The patch this binder covers is mostly helix, with methionines and leucines lying among arginines and glutamines, and a loop running along one edge. It belongs to a DUF982 domain-containing protein from Labrys, and the binder is a 94-residue, three-helix miniprotein. All structures and outcomes here are predictions from a model, plausible but untested by experiment.

Target: MHIHFWTRPVELRTYLGDLRRITSTEEAVKFLLMNWPLTAHGQPMRGQQRFVMAIRNATSVDDARSTFIEACMSIGLQVIEGS

Starting binder: SEIEKYKKKLIKLFEKFDKLLEEAEKAILKMIKNGKSPKEIKKKRKIYADKMAKVLDEVDEVLIELIKTLNPTEDEAKKFVDAVFDEYEEAQAN

Computed backbone of the complex, before any changes:
Amino acid sequence: MHIHFWTRPVELRTYLGDLRRITSTEEAVKFLLMNWPLTAHGQPMRGQQRFVMAIRNATSVDDARSTFIEACMSIGLQVIEGS
Amino acid sequence: SEIEKYKKKLIKLFEKFDKLLEEAEKAILKMIKNGKSPKEIKKKRKIYADKMAKVLDEVDEVLIELIKTLNPTEDEAKKFVDAVFDEYEEAQAN
């Protein structure tokens, strides 16, 4: 098994205020699966699968990391390190 | 053809993922309306996240089989998966 570690981790703040440090593509995918927001109006979360698939299938760890940051910003999470 | 077979398998998995997402949204929003605790909601989210992760594992299994059968490079196989997903997403938008 090859884990795609990032040389520059991403630090972010969750909804509850906890600091989280994401260090790999695999960790990023798991984070988005657990933390994608439910819309207040029941709107389908259309971006989740696209972002998760884009991150998982990225050809480089830098692209995966950048896409993860984009996903976090799209759902309103504060990216502290890595922006 | 072998390519069309893999394309059909992938599309079904993408549909399965989106169906799980819809089910999760409905279930979690109902729990919120019923005043369930954050801990109970987190447990329910984990159940769905684990199911969705299994779907992603099945996509990997299709990718592995595609590589064994057609002998593309890993990058070529990933690009194929990406192209099928883009086609799936366009079909959903129309």

Each candidate carries mutations in the binder and is compared with the parent, the best design so far.

What does R to V at position 45 do? The prediction is about level, so the parent stays. This helix 2 arginine hydrogen-bonds to the backbone of target M34 and W36, while valine only rests against M34. Those bonds seem dispensable here.

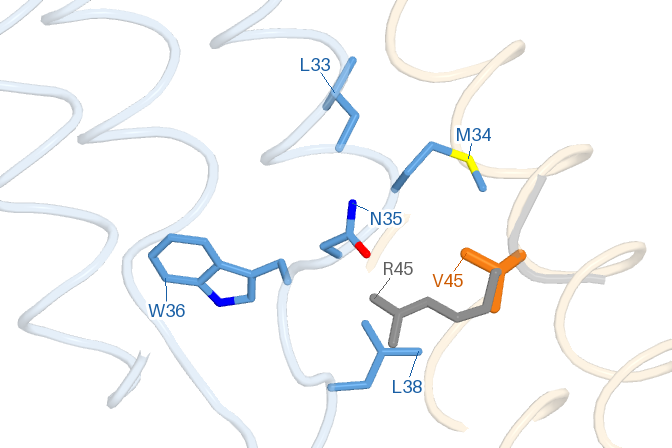
R to V at position 45 near target M34 and W36, with the old side chain gray, the new one orange and target residues blue. These views use one predicted model apiece and draw its polar contacts as dashes; a bond that most other predictions lack is treated as absent in the text.

How about A to R at position 24 with E to S at position 25? This is a better predicted binder and becomes the parent. On helix 1, arginine reaches target Q48 with a hydrogen bond that alanine cannot make, while serine gives up most of the glutamate's packing on target L38 and G42. The new bond may help, but neither mutation is tried alone.

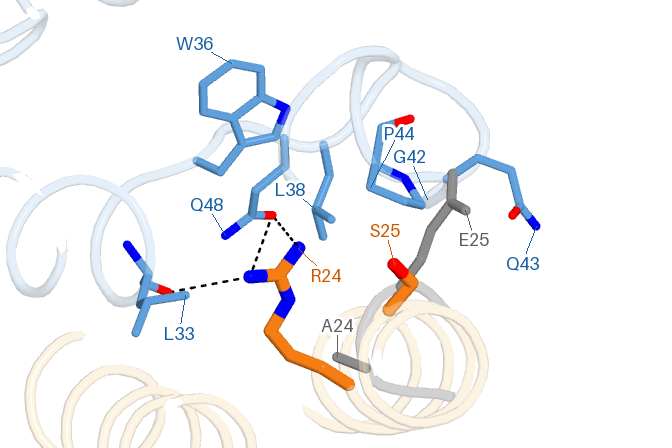
A to R at position 24 and E to S at position 25, with target L38, G42 and Q48.

What follows from D to T at position 82? It comes out ahead in the prediction and is kept. This helix 3 position loses its hydrogen bond to target N57, which hardly explains a gain. Farther off, binder S25 and L29 settle against the target loop from H41 to Q43, so the benefit may be indirect.

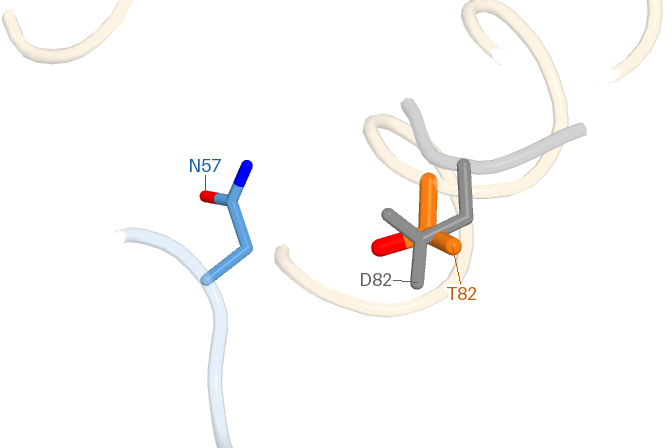
D to T at position 82, beside target N57.

What about D to S at position 60, I to L at position 64 and E to W at position 89? The candidate falls far behind in the prediction. Salt bridges from binder D60 to target R56 and from binder E89 to target R50 disappear, though tryptophan packs on target R46 and R50. Position 64 has little contact either way. Lost charge pairing is a plausible cause.

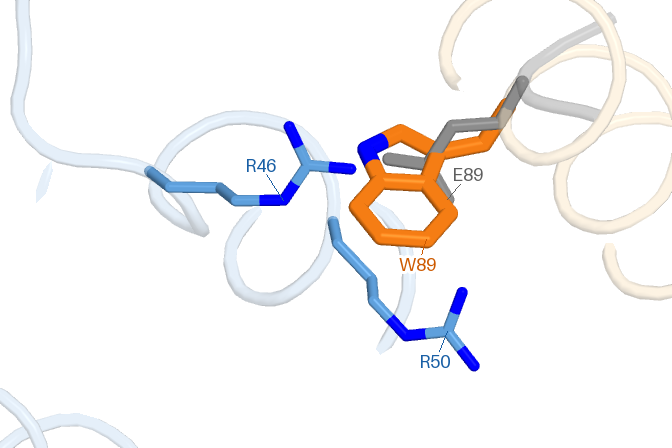
E to W at position 89, with target R46 and R50.

And E to N at position 89, alone? That gives a poorer predicted binder. Glutamate both lies against target R50 and pairs with its charge, whereas the shorter, neutral asparagine only grazes it. An acid with some reach appears to suit this spot.

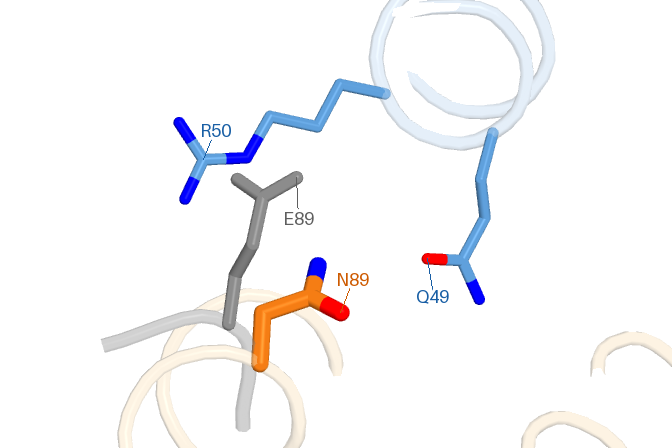
E to N at position 89, with target Q49 and R50.

What comes of F to L at position 17, D to M at position 18 and M to K at position 52? Predicted binding is far poorer, and the model cannot place the binder with confidence. In the parent, binder F17 and M52 cover target L33, and binder D18 hydrogen-bonds to target Q49. A smaller side chain and a new charge beside that leucine could both hurt, but the new contacts are unknown.

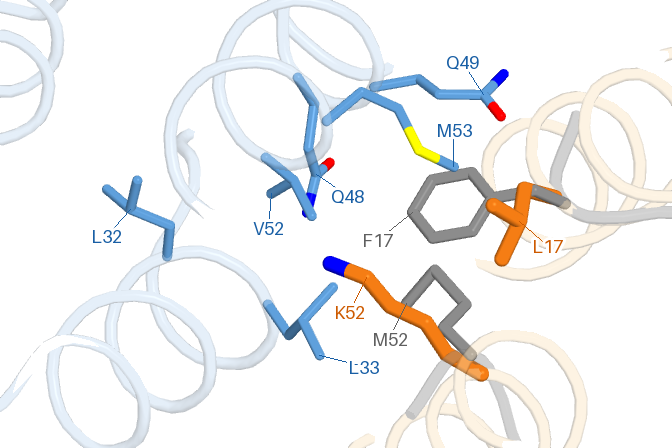
F to L at position 17 and M to K at position 52, laid onto the parent's pose near target L33 and Q49.

How does L to Y at position 56 fare? It lands far behind in the prediction. The helix 2 leucine nestles against target V52 and M53. Tyrosine keeps those neighbors and adds target R56, so the contacts alone do not explain the drop. Perhaps its large, polar-tipped ring fits the site poorly.

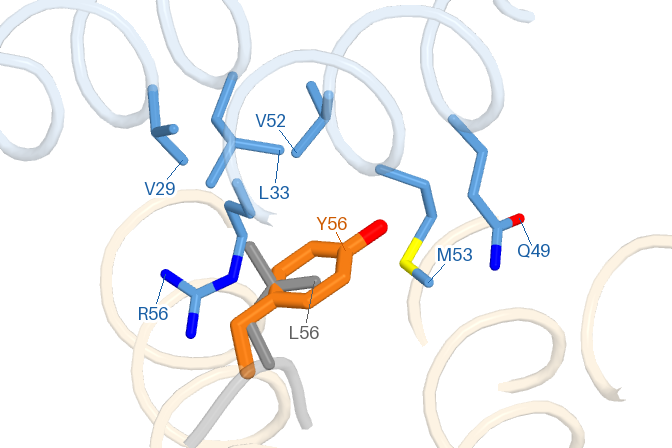
L to Y at position 56, among target V52, M53 and R56.

Does F to L at position 85 make a difference? Hardly any in the prediction, and the parent stays. Leucine covers target Q49, R50 and M53 just as phenylalanine does, although helix 1 contacts shuffle. An aromatic ring seems optional here.

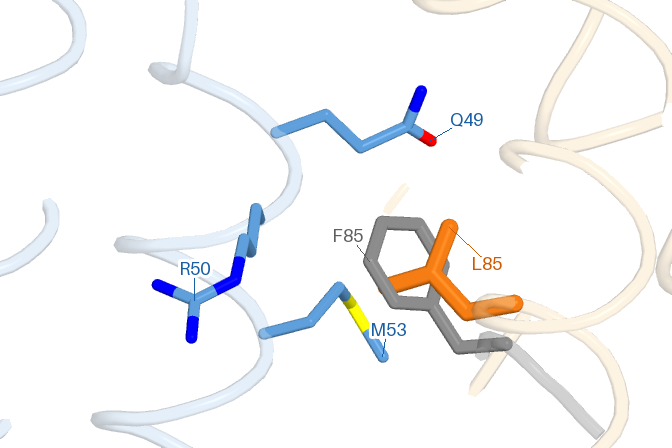
F to L at position 85, against target Q49, R50 and M53.

What happens with S to N at position 25, R to S at position 45 and D to A at position 86? The result is a much poorer predicted binder. Asparagine trades a backbone hydrogen bond at target G42 for packing on target L38 and P44. Serine holds target M34 but loses W36, and alanine drops the salt bridge to target R50. Since position 45 tolerates valine, suspicion leans toward the other two.

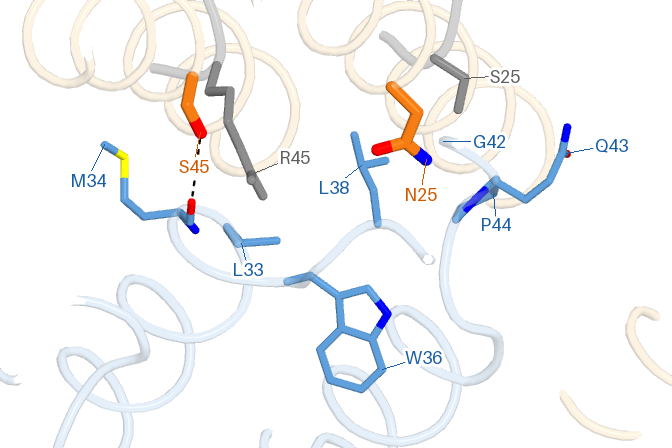
S to N at position 25 and R to S at position 45, with target M34, W36, G42 and P44.

What of D to E at position 57, D to E at position 75 and F to Y at position 85? The prediction barely moves, and none is kept. Position 57 loses its salt bridge to target R56, position 75 still touches target T59, and tyrosine adds a hydrogen bond to the backbone of target R50. These effects may be small, or may cancel.

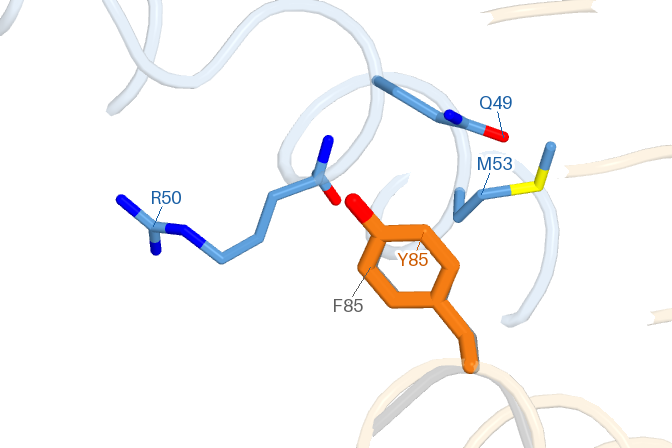
F to Y at position 85, with target Q49, R50 and M53.

And D to E at position 57 with K to H at position 78 and F to L at position 85? This comes out far behind in the prediction. The bridge to target R56 goes again, and leucine loses target Q49. Histidine hydrogen-bonds to target N57 but gives up the lysine's bond to the backbone of target A58. The other two mutations appear in level candidates, which points to histidine or to the combination.

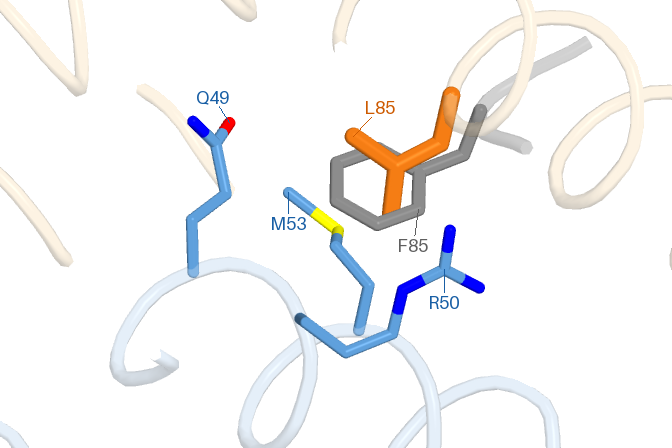
F to L at position 85, near target Q49, R50 and M53.

Where do F to L at position 14, F to L at position 85 and D to A at position 86 lead? To a far poorer predicted binder. Both leucines touch target M53, but position 85 lets go of target Q49 and R50, and position 86 loses its bridge to that arginine. Shrinking two rings while removing the acid may loosen the whole patch.

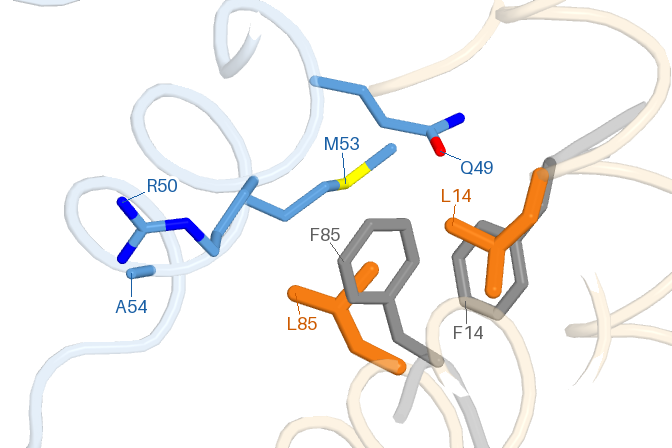
F to L at positions 14 and 85, around target Q49, R50 and M53.

What is the effect of R to N at position 45 with K to E at position 46? The prediction drops sharply. Asparagine keeps a bond to the backbone of target M34 but loses the arginine's packing and its bond to target W36. Glutamate still touches target M34, and binder D50 picks up a bridge to target K30. Lost packing, which valine partly preserves, or the charge reversal could be responsible.

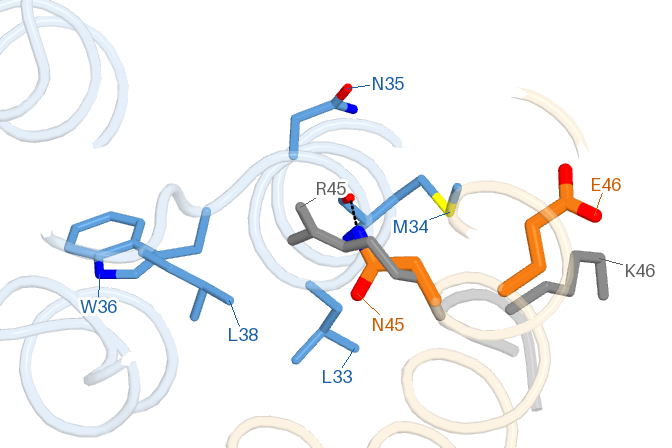
R to N at position 45 and K to E at position 46, with target M34 and W36.

How do A to R at position 53, L to I at position 56 and D to H at position 75 perform? They finish far behind in the prediction. Arginine brings a charge near the oily target L33 while scarcely touching it, isoleucine exchanges target M53 for R56, and histidine stays on target T59. Either helix 2 mutation might disturb the nonpolar center.

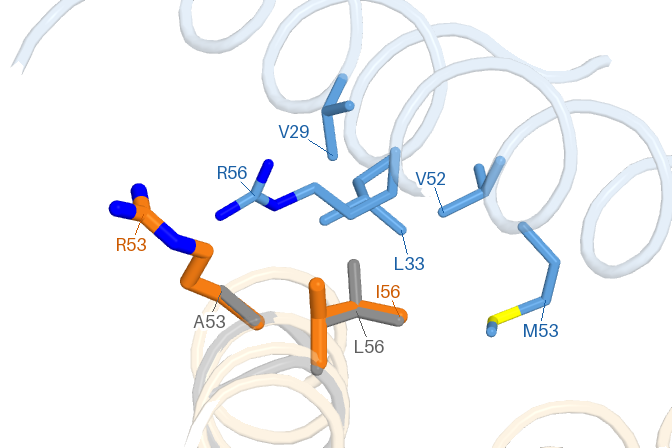
A to R at position 53 and L to I at position 56, with target L33, V52, M53 and R56.

What about R to K at position 24 with D to G at position 57? The predicted outcome is essentially unchanged, so the parent remains. Lysine loses the hydrogen bond to target Q48, and glycine the bridge to target R56. Neither link looks essential, though new packing by binder F14 and L21 may compensate.

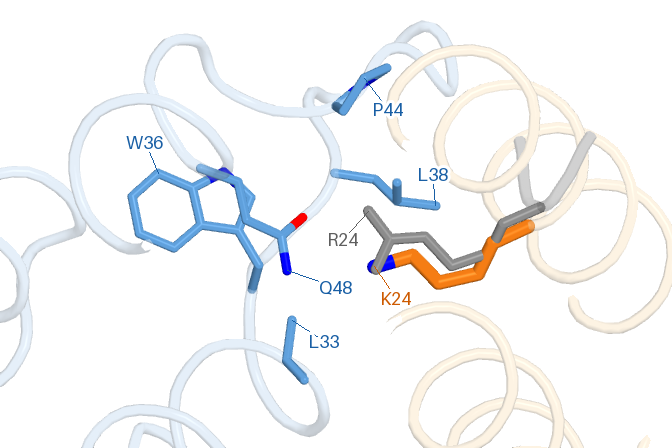
R to K at position 24, near target L33, W36 and Q48.

What do D to H at position 18, L to W at position 56 and V to S at position 81 bring? A much poorer predicted binder. Histidine loses the hydrogen bond to target Q49, and serine, like valine, only brushes the target. Tryptophan meets target V52, M53 and R56, echoing tyrosine, so bulk at position 56 is a reasonable suspect.

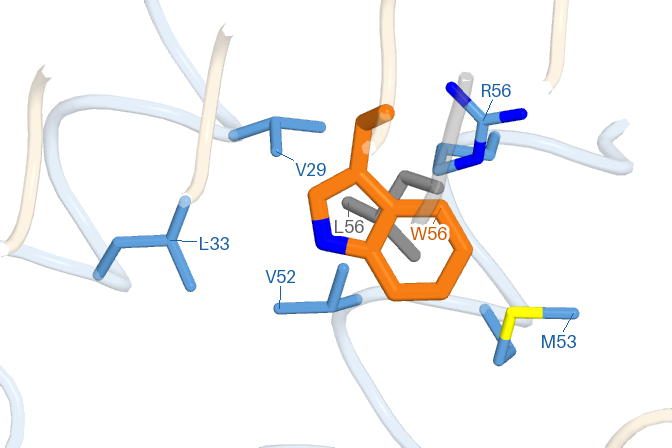
L to W at position 56, among target V52, M53 and R56.

How does F to M at position 14 with D to R at position 86 turn out? Far behind the parent in the prediction. Methionine makes a backbone hydrogen bond with target Q49 but loses the ring's packing on target M53. Arginine removes the bridge to target R50 and may repel it. Either could account for the fall.

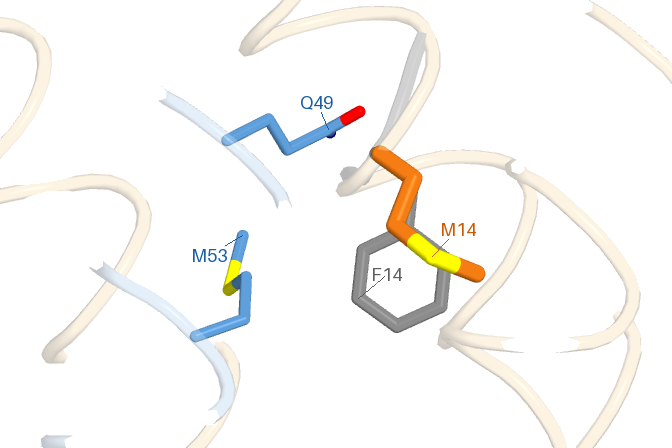
F to M at position 14, with target Q49 and M53.

What results from K to A at position 8, L to Y at position 29 and A to I at position 53? The candidate is a better predicted binder and becomes the parent. Tyrosine extends the contact with target H41 to G42, and isoleucine packs against target L33, which alanine scarcely reaches. Position 8 makes no lasting contact. Fuller packing probably helps, though no single mutation can be credited.

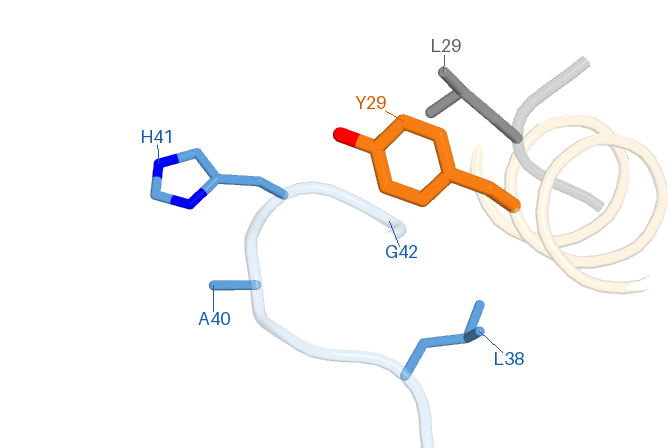
L to Y at position 29, beside target H41 and G42.

What does E to N at position 89 do in this parent? It comes out behind in the prediction and is dropped. Asparagine touches target R50 this time but cannot form the salt bridge, suggesting that the charge itself matters.

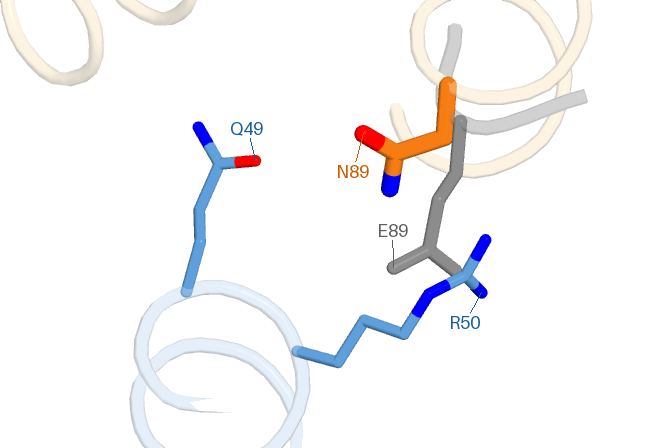
E to N at position 89, next to target Q49 and R50.

The best design carries A8, R24, S25, Y29, I53 and T82. It is a far better predicted binder than the start, with a confidently modelled interface.

Final binder: SEIEKYKAKLIKLFEKFDKLLEERSKAIYKMIKNGKSPKEIKKKRKIYADKMIKVLDEVDEVLIELIKTLNPTEDEAKKFVTAVFDEYEEAQAN

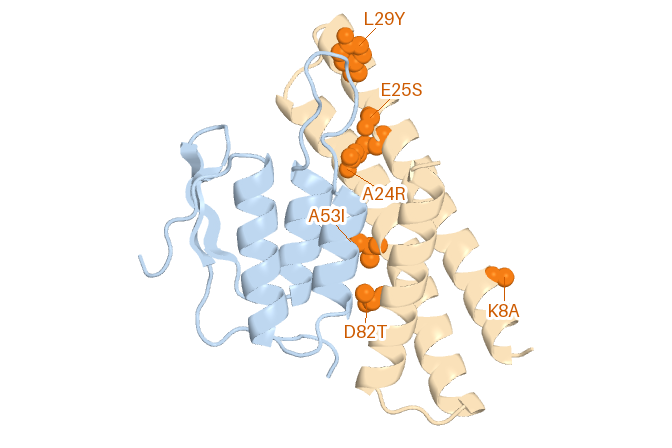
The whole final complex, with the target pale blue, the binder pale orange and side chains that differ from the start as orange spheres.

The predictions favor nonpolar cover for the center of this surface: binder F17, A49, M52 and I53 on target L33, binder L56 on target V52, and binder F14 and F85 on target M53. Position 85 accepts leucine by itself, while position 56 is best left as leucine and spared large rings. Candidates that put new charges near target L33 or replace binder F14 fare badly, though always with other mutations present.

Around the edge, the predictions favor glutamate at binder position 89, facing target R50. Keeping binder D18, D60, K78 and D86 is prudent on less direct evidence, while binder D57 seems replaceable. Position 45 works with arginine or valine resting on target M34, and threonine is preferred to aspartate at position 82. Binder R24, S25 and Y29, favored only as parts of combinations, complete the interface along target Q48 and the neighboring loop.